# Shaping a minibinder against the UPF0125 protein Ga0123462_0948

The surface this binder covers is a patch of β-strands and neighbouring loops, where nonpolar side chains lie among charged ones. It belongs to Ga0123462_0948, a UPF0125 protein from Pseudomonadota. The binder is a helical miniprotein of 81 residues.

Target sequence: MHVSVVYALPHQQFIEELDVPEGTTAEDAVRSSGLLEKCPEIDLKTNKLGIYAKLVQASQELYDGDRVEIYRSLPRKPRDAHAVDDKKARIRAKKERVSEEHSE

Starting binder: HEELFRRTAYYMQRFAAGEVPEGAEEQVRMIRRRLDELGLIKFSVLLEDYYLEAGFLDEEERAIRRREADEILAELRKALQ

Structure prediction before any mutation:
Amino acid sequence: MHVSVVYALPHQQFIEELDVPEGTTAEDAVRSSGLLEKCPEIDLKTNKLGIYAKLVQASQELYDGDRVEIYRSLPRKPRDAHAVDDKKARIRAKKERVSEEHSE
Amino acid sequence: HEELFRRTAYYMQRFAAGEVPEGAEEQVRMIRRRLDELGLIKFSVLLEDYYLEAGFLDEEERAIRRREADEILAELRKALQ
């Protein structure tokens, strides 16, 4: 099946077209695309993935014609180690609500 | 094209300010469909990126996103001409 993987930056974009077996996941497609090598800042533990404006888990199985989108994450400064822990809890609650809307 | 630019700019600037207007999900979907149809994939994906992070930006992150959004939107305006 034919899929694509996109990583967009303000000044450039990376688009890779792939032919992959049925059962390929979003993570599989990203790893097969070569984008992790071209863009070493991408980390699938932190960068969110989506398909046509819906957040998906890395384990999301793909279908023919799908476009996997890798969204940026801004660097989190370690400026407030203790405040970061409290902030993460509040941010996680908000992200869970937003992700639920996109996933549902 | 002028309406597409205005709508894209409105939402990207609101998201850069850390705001998510009512109905933003549907409007982002509609704008992205149009951008994708025009082959403006980078802008489509960047708009989504802004939307996803809008509710989670601190003050420093908002300042970065506002400056960045101005640069992205200037490029988009040229691409739509």

Every structure here is computed, and every verdict on binding rests on those models rather than on measurement. Each candidate makes one or more swaps in the best design so far and is compared with it.

## Helix 3 and the start of helix 4

What does Y51S do in helix 3? The candidate ranks about the same, so the starting design stays. Neither tyrosine nor serine keeps a lasting contact with the target, which probably explains why the ring is dispensable.

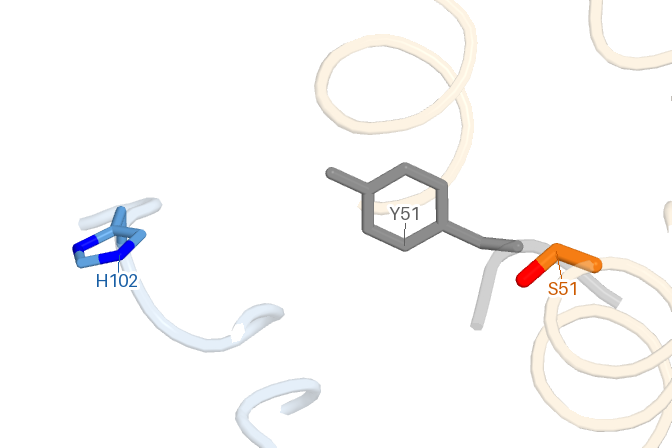
Y51S with target H102, showing the old side chain in gray, the new in orange and the target in blue. These views use one predicted model apiece and draw its polar contacts as dashes; the text counts only contacts that most of the models share.

Does trimming a side chain with I41V matter? Predicted binding is essentially unchanged, and isoleucine stays. Binder I41 rests against target V6, I15 and R67, whereas valine reaches only V6. A smaller nonpolar group appears sufficient here.

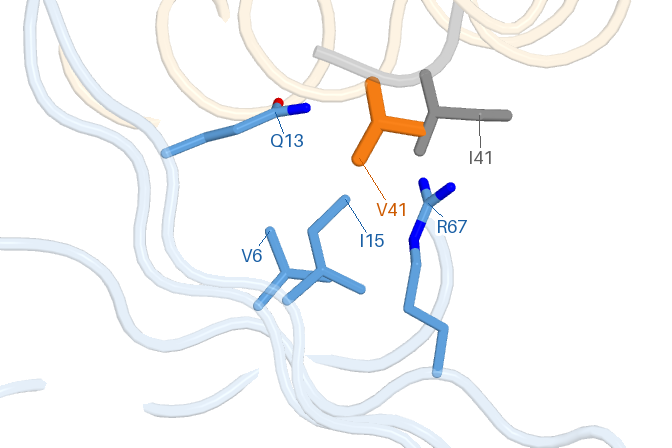
I41V with target V6, Q13, I15 and R67.

What happens when F56E puts a charge at the end of helix 3? The ranking holds level, and the swap is set aside. Phenylalanine lies against target I91, while glutamate only grazes target L74 and K88. The ring's contact seems to contribute little.

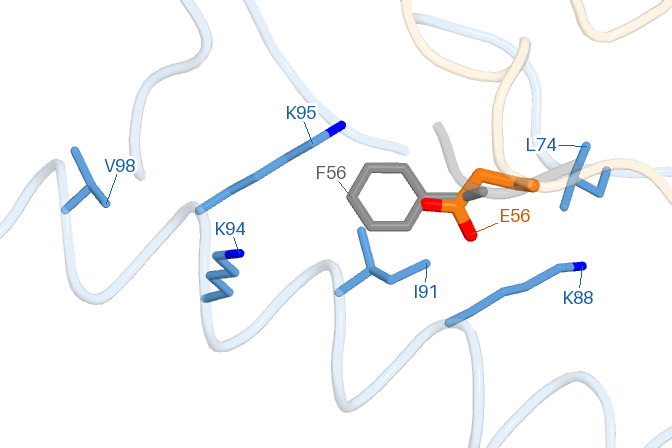
F56E with target residues including L74, K88 and I91.

How does E53Q, an acid turned into an amide, fare? It is predicted to bind better and becomes the best design so far. Glutamate forms a salt bridge with target R76. Glutamine instead hydrogen-bonds to the backbone of target R72 and S73 and leans on L74. An amide can donate hydrogen bonds to backbone carbonyls, which a carboxylate cannot, and this may seat the target loop more snugly. Binder L57 and E61 also gain contact with target P75.

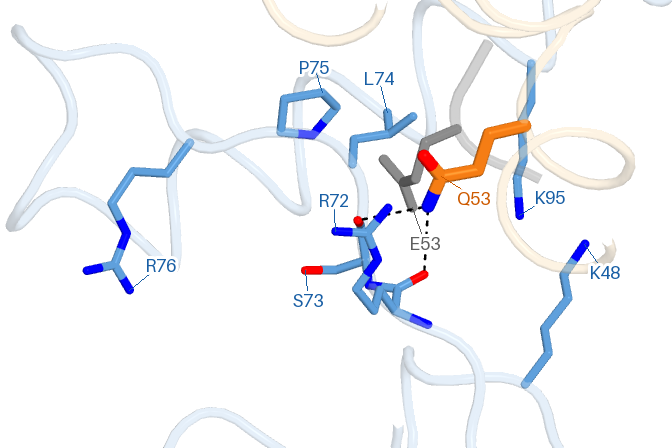
E53Q with target residues including R72, S73, L74 and R76.

What comes of Q53H/G55E in the same helix? The pair ranks worse and is dropped. Histidine keeps the hydrogen bond to target R72's backbone, but both it and binder R65 lack the earlier bonds to target S73. Binder position 55 has no persistent contact before or after. Poorer backbone bonding is a plausible cause, though neither swap is tested alone.

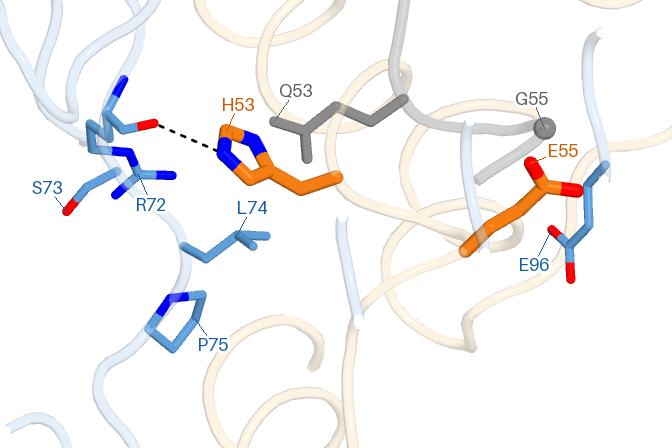
Q53H/G55E with target residues including R72, S73, L74 and P75.

How does the start of helix 4 respond to E60W? The swap is predicted to diminish binding, so glutamate stays. Binder E60 touches target K77 and pairs with target R79, whereas tryptophan merely brushes target R76. Binder Q53 also loses its bond to target S73. An acid seems better matched to this basic stretch.

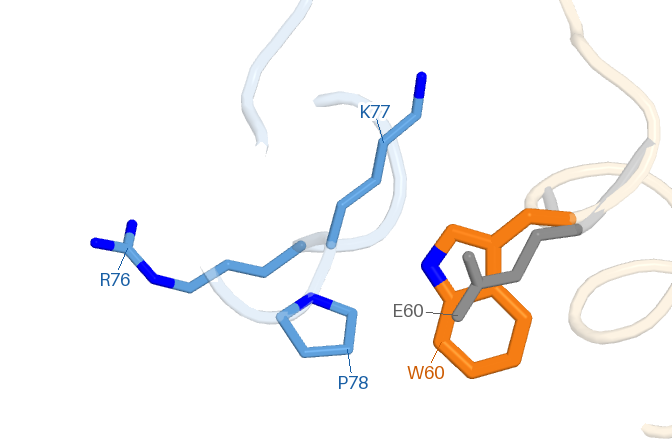
E60W with target R76, K77 and P78, the old binder overlaid on the new pose.

## Around the target's strands

What follows from K42Q/R65L, in helices 3 and 4? The candidate is predicted to bind worse and is discarded. Glutamine still hydrogen-bonds to the backbone of target P10 and adds L9, but loses lysine's packing against A8 and P10. Leucine keeps arginine's contact with target P75 but cannot bond to the S73 backbone. The binder shifts, and its Q53 loses its hydrogen bonds to the target backbone. Either swap could be responsible.

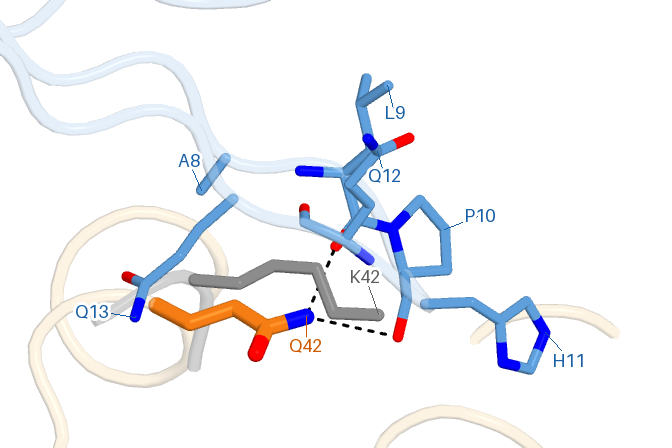
K42Q with target A8, L9, P10, H11, Q12 and Q13.

Where does D36W in helix 2 leave the design? It ranks worse, and aspartate is retained. Binder D36 forms a salt bridge with target R67, while tryptophan only lies against that arginine. Binder I41 also loses contact with target V6. Added bulk apparently cannot replace the charge pair.

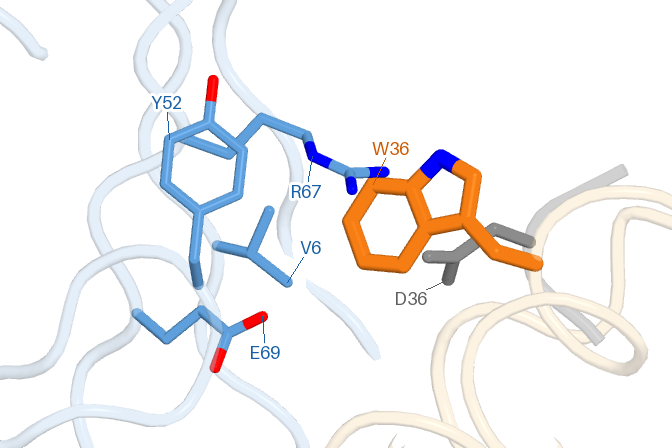
D36W with target V6, Y52, R67 and E69.

What is the effect of L46W in the middle of helix 3? It is predicted to destabilize the complex severely, so leucine stays. Binder L46 nestles against target A8 and L9. Tryptophan touches these and P10 too, but the binder moves: its K42 loses both packing and hydrogen bonding with target P10, and its I41 leaves target I15. The ring is probably too large to fit without displacing its neighbours.

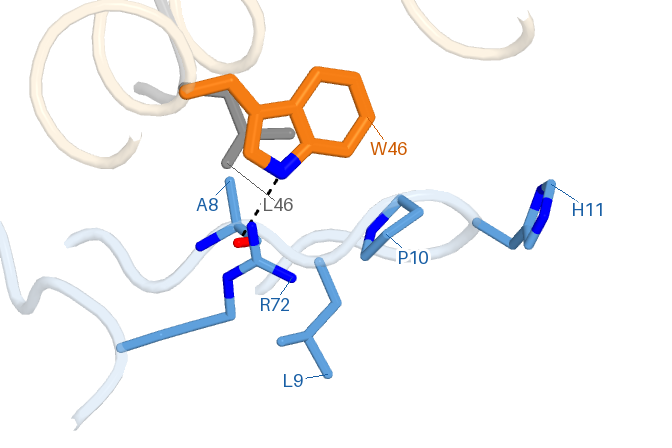
L46W with target A8, L9, P10, H11 and R72.

## Along the target's R67 to K77 stretch

How does D58W play out in the loop between helices 3 and 4? It is predicted to bind worse and is not kept. Aspartate's salt bridge with target K77 gives way to tryptophan packing against target P75 and K77, while binder E60, E61 and I64 lose contacts with that loop. As at binder positions 36 and 60, charge pairing seems more useful than a large ring.

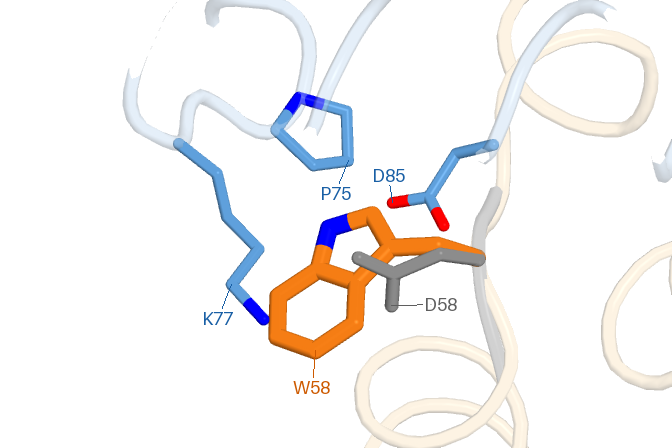
D58W with target P75, K77 and D85, the old binder overlaid on the new pose.

What does lengthening an acid with D49E do in helix 3? It is predicted to boost binding and joins E53Q in the best design so far. Both acids touch target Y71 and R72, hydrogen-bond to R72's backbone and form a salt bridge with its side chain. Elsewhere, binder F56 gains contact with target L74, while binder Q53 and R65 lose their bonds to target S73. The extra reach may ease the geometry, but the contacts do not explain the gain.

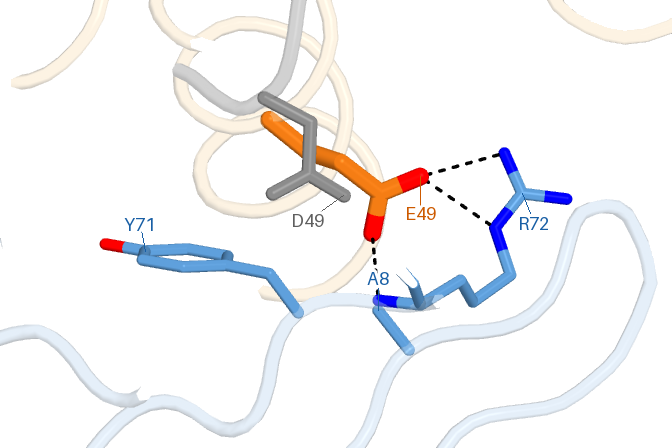
D49E with target A8, Y71 and R72.

Does R32K in helix 2 make a difference? The candidate ranks about level, so arginine stays. Either base pairs with target E69 while sitting near the positively charged target R67. Lysine adds contact with target A53, but the preserved charge may be what counts.

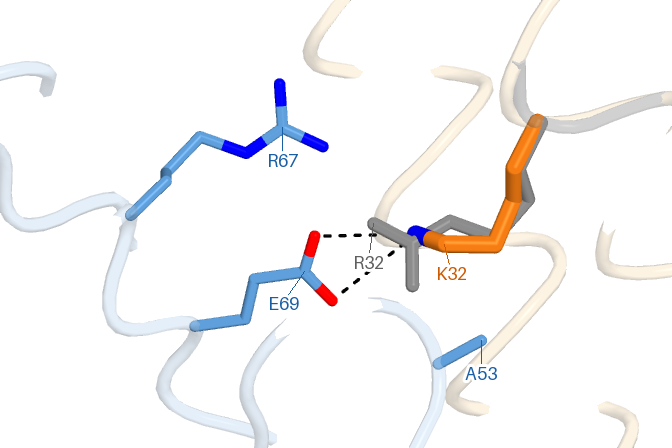
R32K with target A53, R67 and E69, the old binder overlaid on the new pose.

What results from F56Y/E61D, on either side of the binder's loop? The pair is predicted to diminish binding and is dropped. Tyrosine rests on target L74 as phenylalanine does, and aspartate touches target P75 as glutamate does. These similar contacts offer no clear explanation.

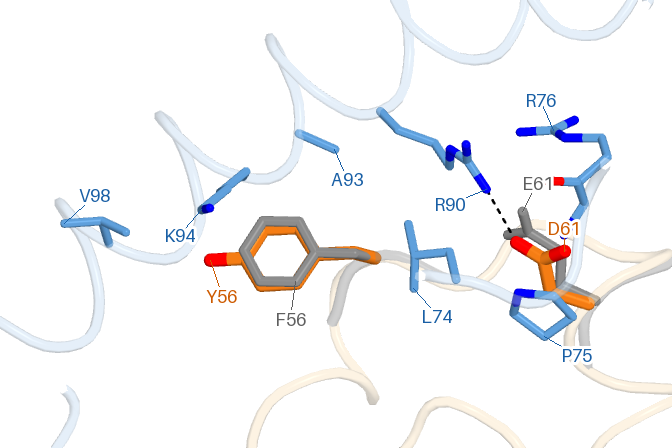
F56Y/E61D with target residues including L74, P75 and R76, the old binder overlaid on the new pose.

And what of F56Y/E61M? It ranks about the same as the best design so far, which is retained. Tyrosine now only skims target L74, while methionine lies against both L74 and P75. This candidate differs from the previous one only at binder position 61, so methionine suits that site better than aspartate alongside Y56. Since glutamate also serves, length may matter more than charge.

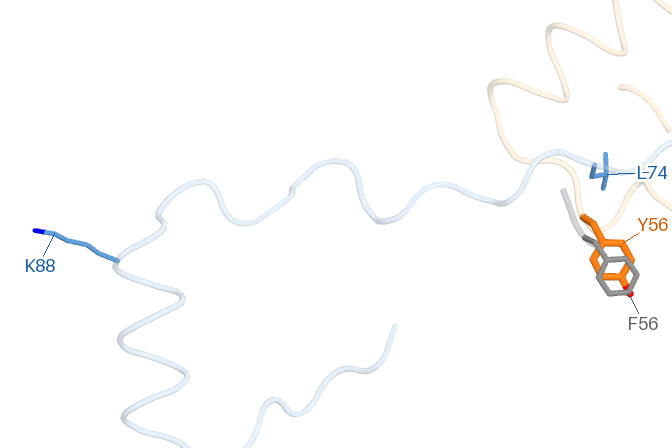
F56Y with target L74 and K88.

How does V45A/E49Q fare at the centre of helix 3? It is predicted to bind far worse and is discarded. Valine sits against target A8, E69 and Y71, which alanine scarcely reaches. Glutamine still touches target Y71 and R72 and hydrogen-bonds to R72, but loses the salt bridge and the backbone bond. Both looser packing and lost charge could contribute, and their shares cannot be separated.

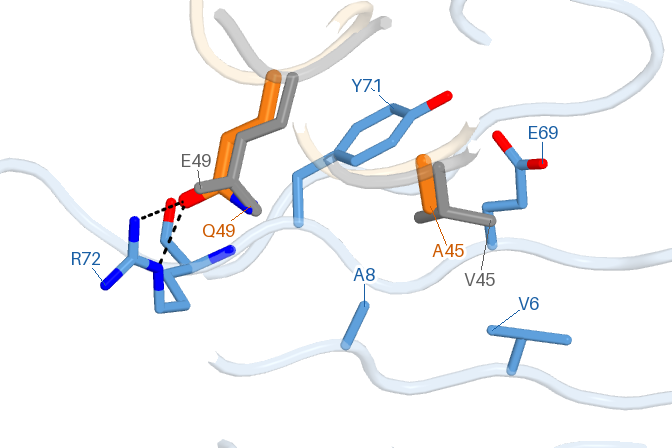
V45A/E49Q with target V6, A8, E69, Y71 and R72.

What does a larger ring do in F56W? Predicted binding stays much the same, and the swap is not adopted. Either ring rests on target L74, and binder E60 loses contact with target K77. This helix end seems to accept bulk without rewarding it.

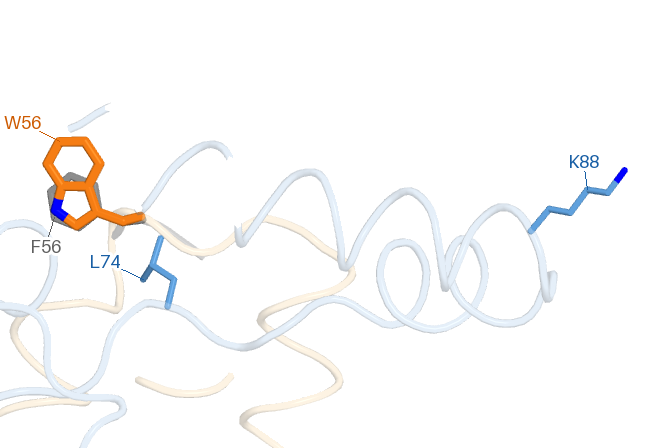
F56W with target L74 and K88.

What happens with R32K/F56E together? The pair is predicted to stabilize the complex and is carried forward. Lysine keeps the salt bridge to target E69, and glutamate keeps phenylalanine's contact with target L74. Binder S44 gains a hydrogen bond to target R67 and binder V45 reaches target V6, though binder R29 nears the like charge of target K54. Each swap alone makes little difference, F56E having been tried in an earlier design, so neither earns sole credit. A subtle resettling of the interface may be involved.

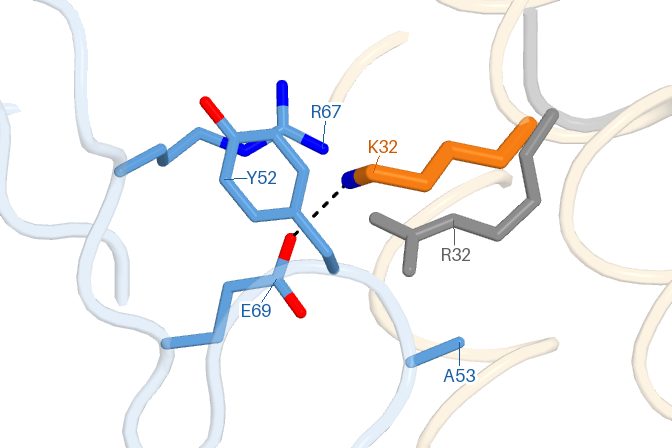
R32K with target Y52, A53, R67 and E69.

## The whole interface

The best design overall carries R32K/D49E/E53Q/F56E. It ranks far better than the start, and its interface is predicted with confidence.

Final binder: HEELFRRTAYYMQRFAAGEVPEGAEEQVRMIKRRLDELGLIKFSVLLEEYYLQAGELDEEERAIRRREADEILAELRKALQ

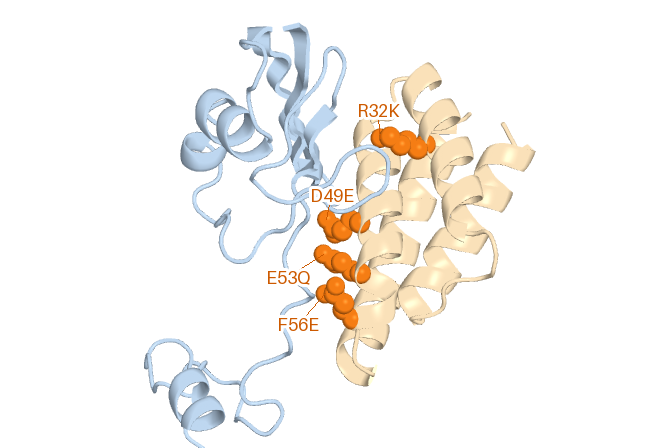
The final complex, with the target pale blue, the binder pale orange and side chains that differ from the start as orange spheres.

The predictions favor a helix 3 that lays modest nonpolar side chains across target V6, A8, L9 and I15: isoleucine or valine at binder position 41, valine at 45 and leucine at 46. Beside them, binder K42 engages target P10 and Q13. The clearest individual gains come from glutamate at binder position 49, paired with target R72, and glutamine at 53, bonded to that residue's backbone.

Around this core, the models favor complementary charges on the binder: a base at 32 for target E69, an acid at 36 for target R67, and acids at 58 and 60 near the target's basic loop. Binder position 61 seems to prefer a longer side chain, while 51 and 56 tolerate the swaps tried. The predictions argue against tryptophan at binder positions 36, 58, 60 and especially 46, and against the pairs Q53H/G55E, K42Q/R65L, F56Y/E61D and, most strongly, V45A/E49Q.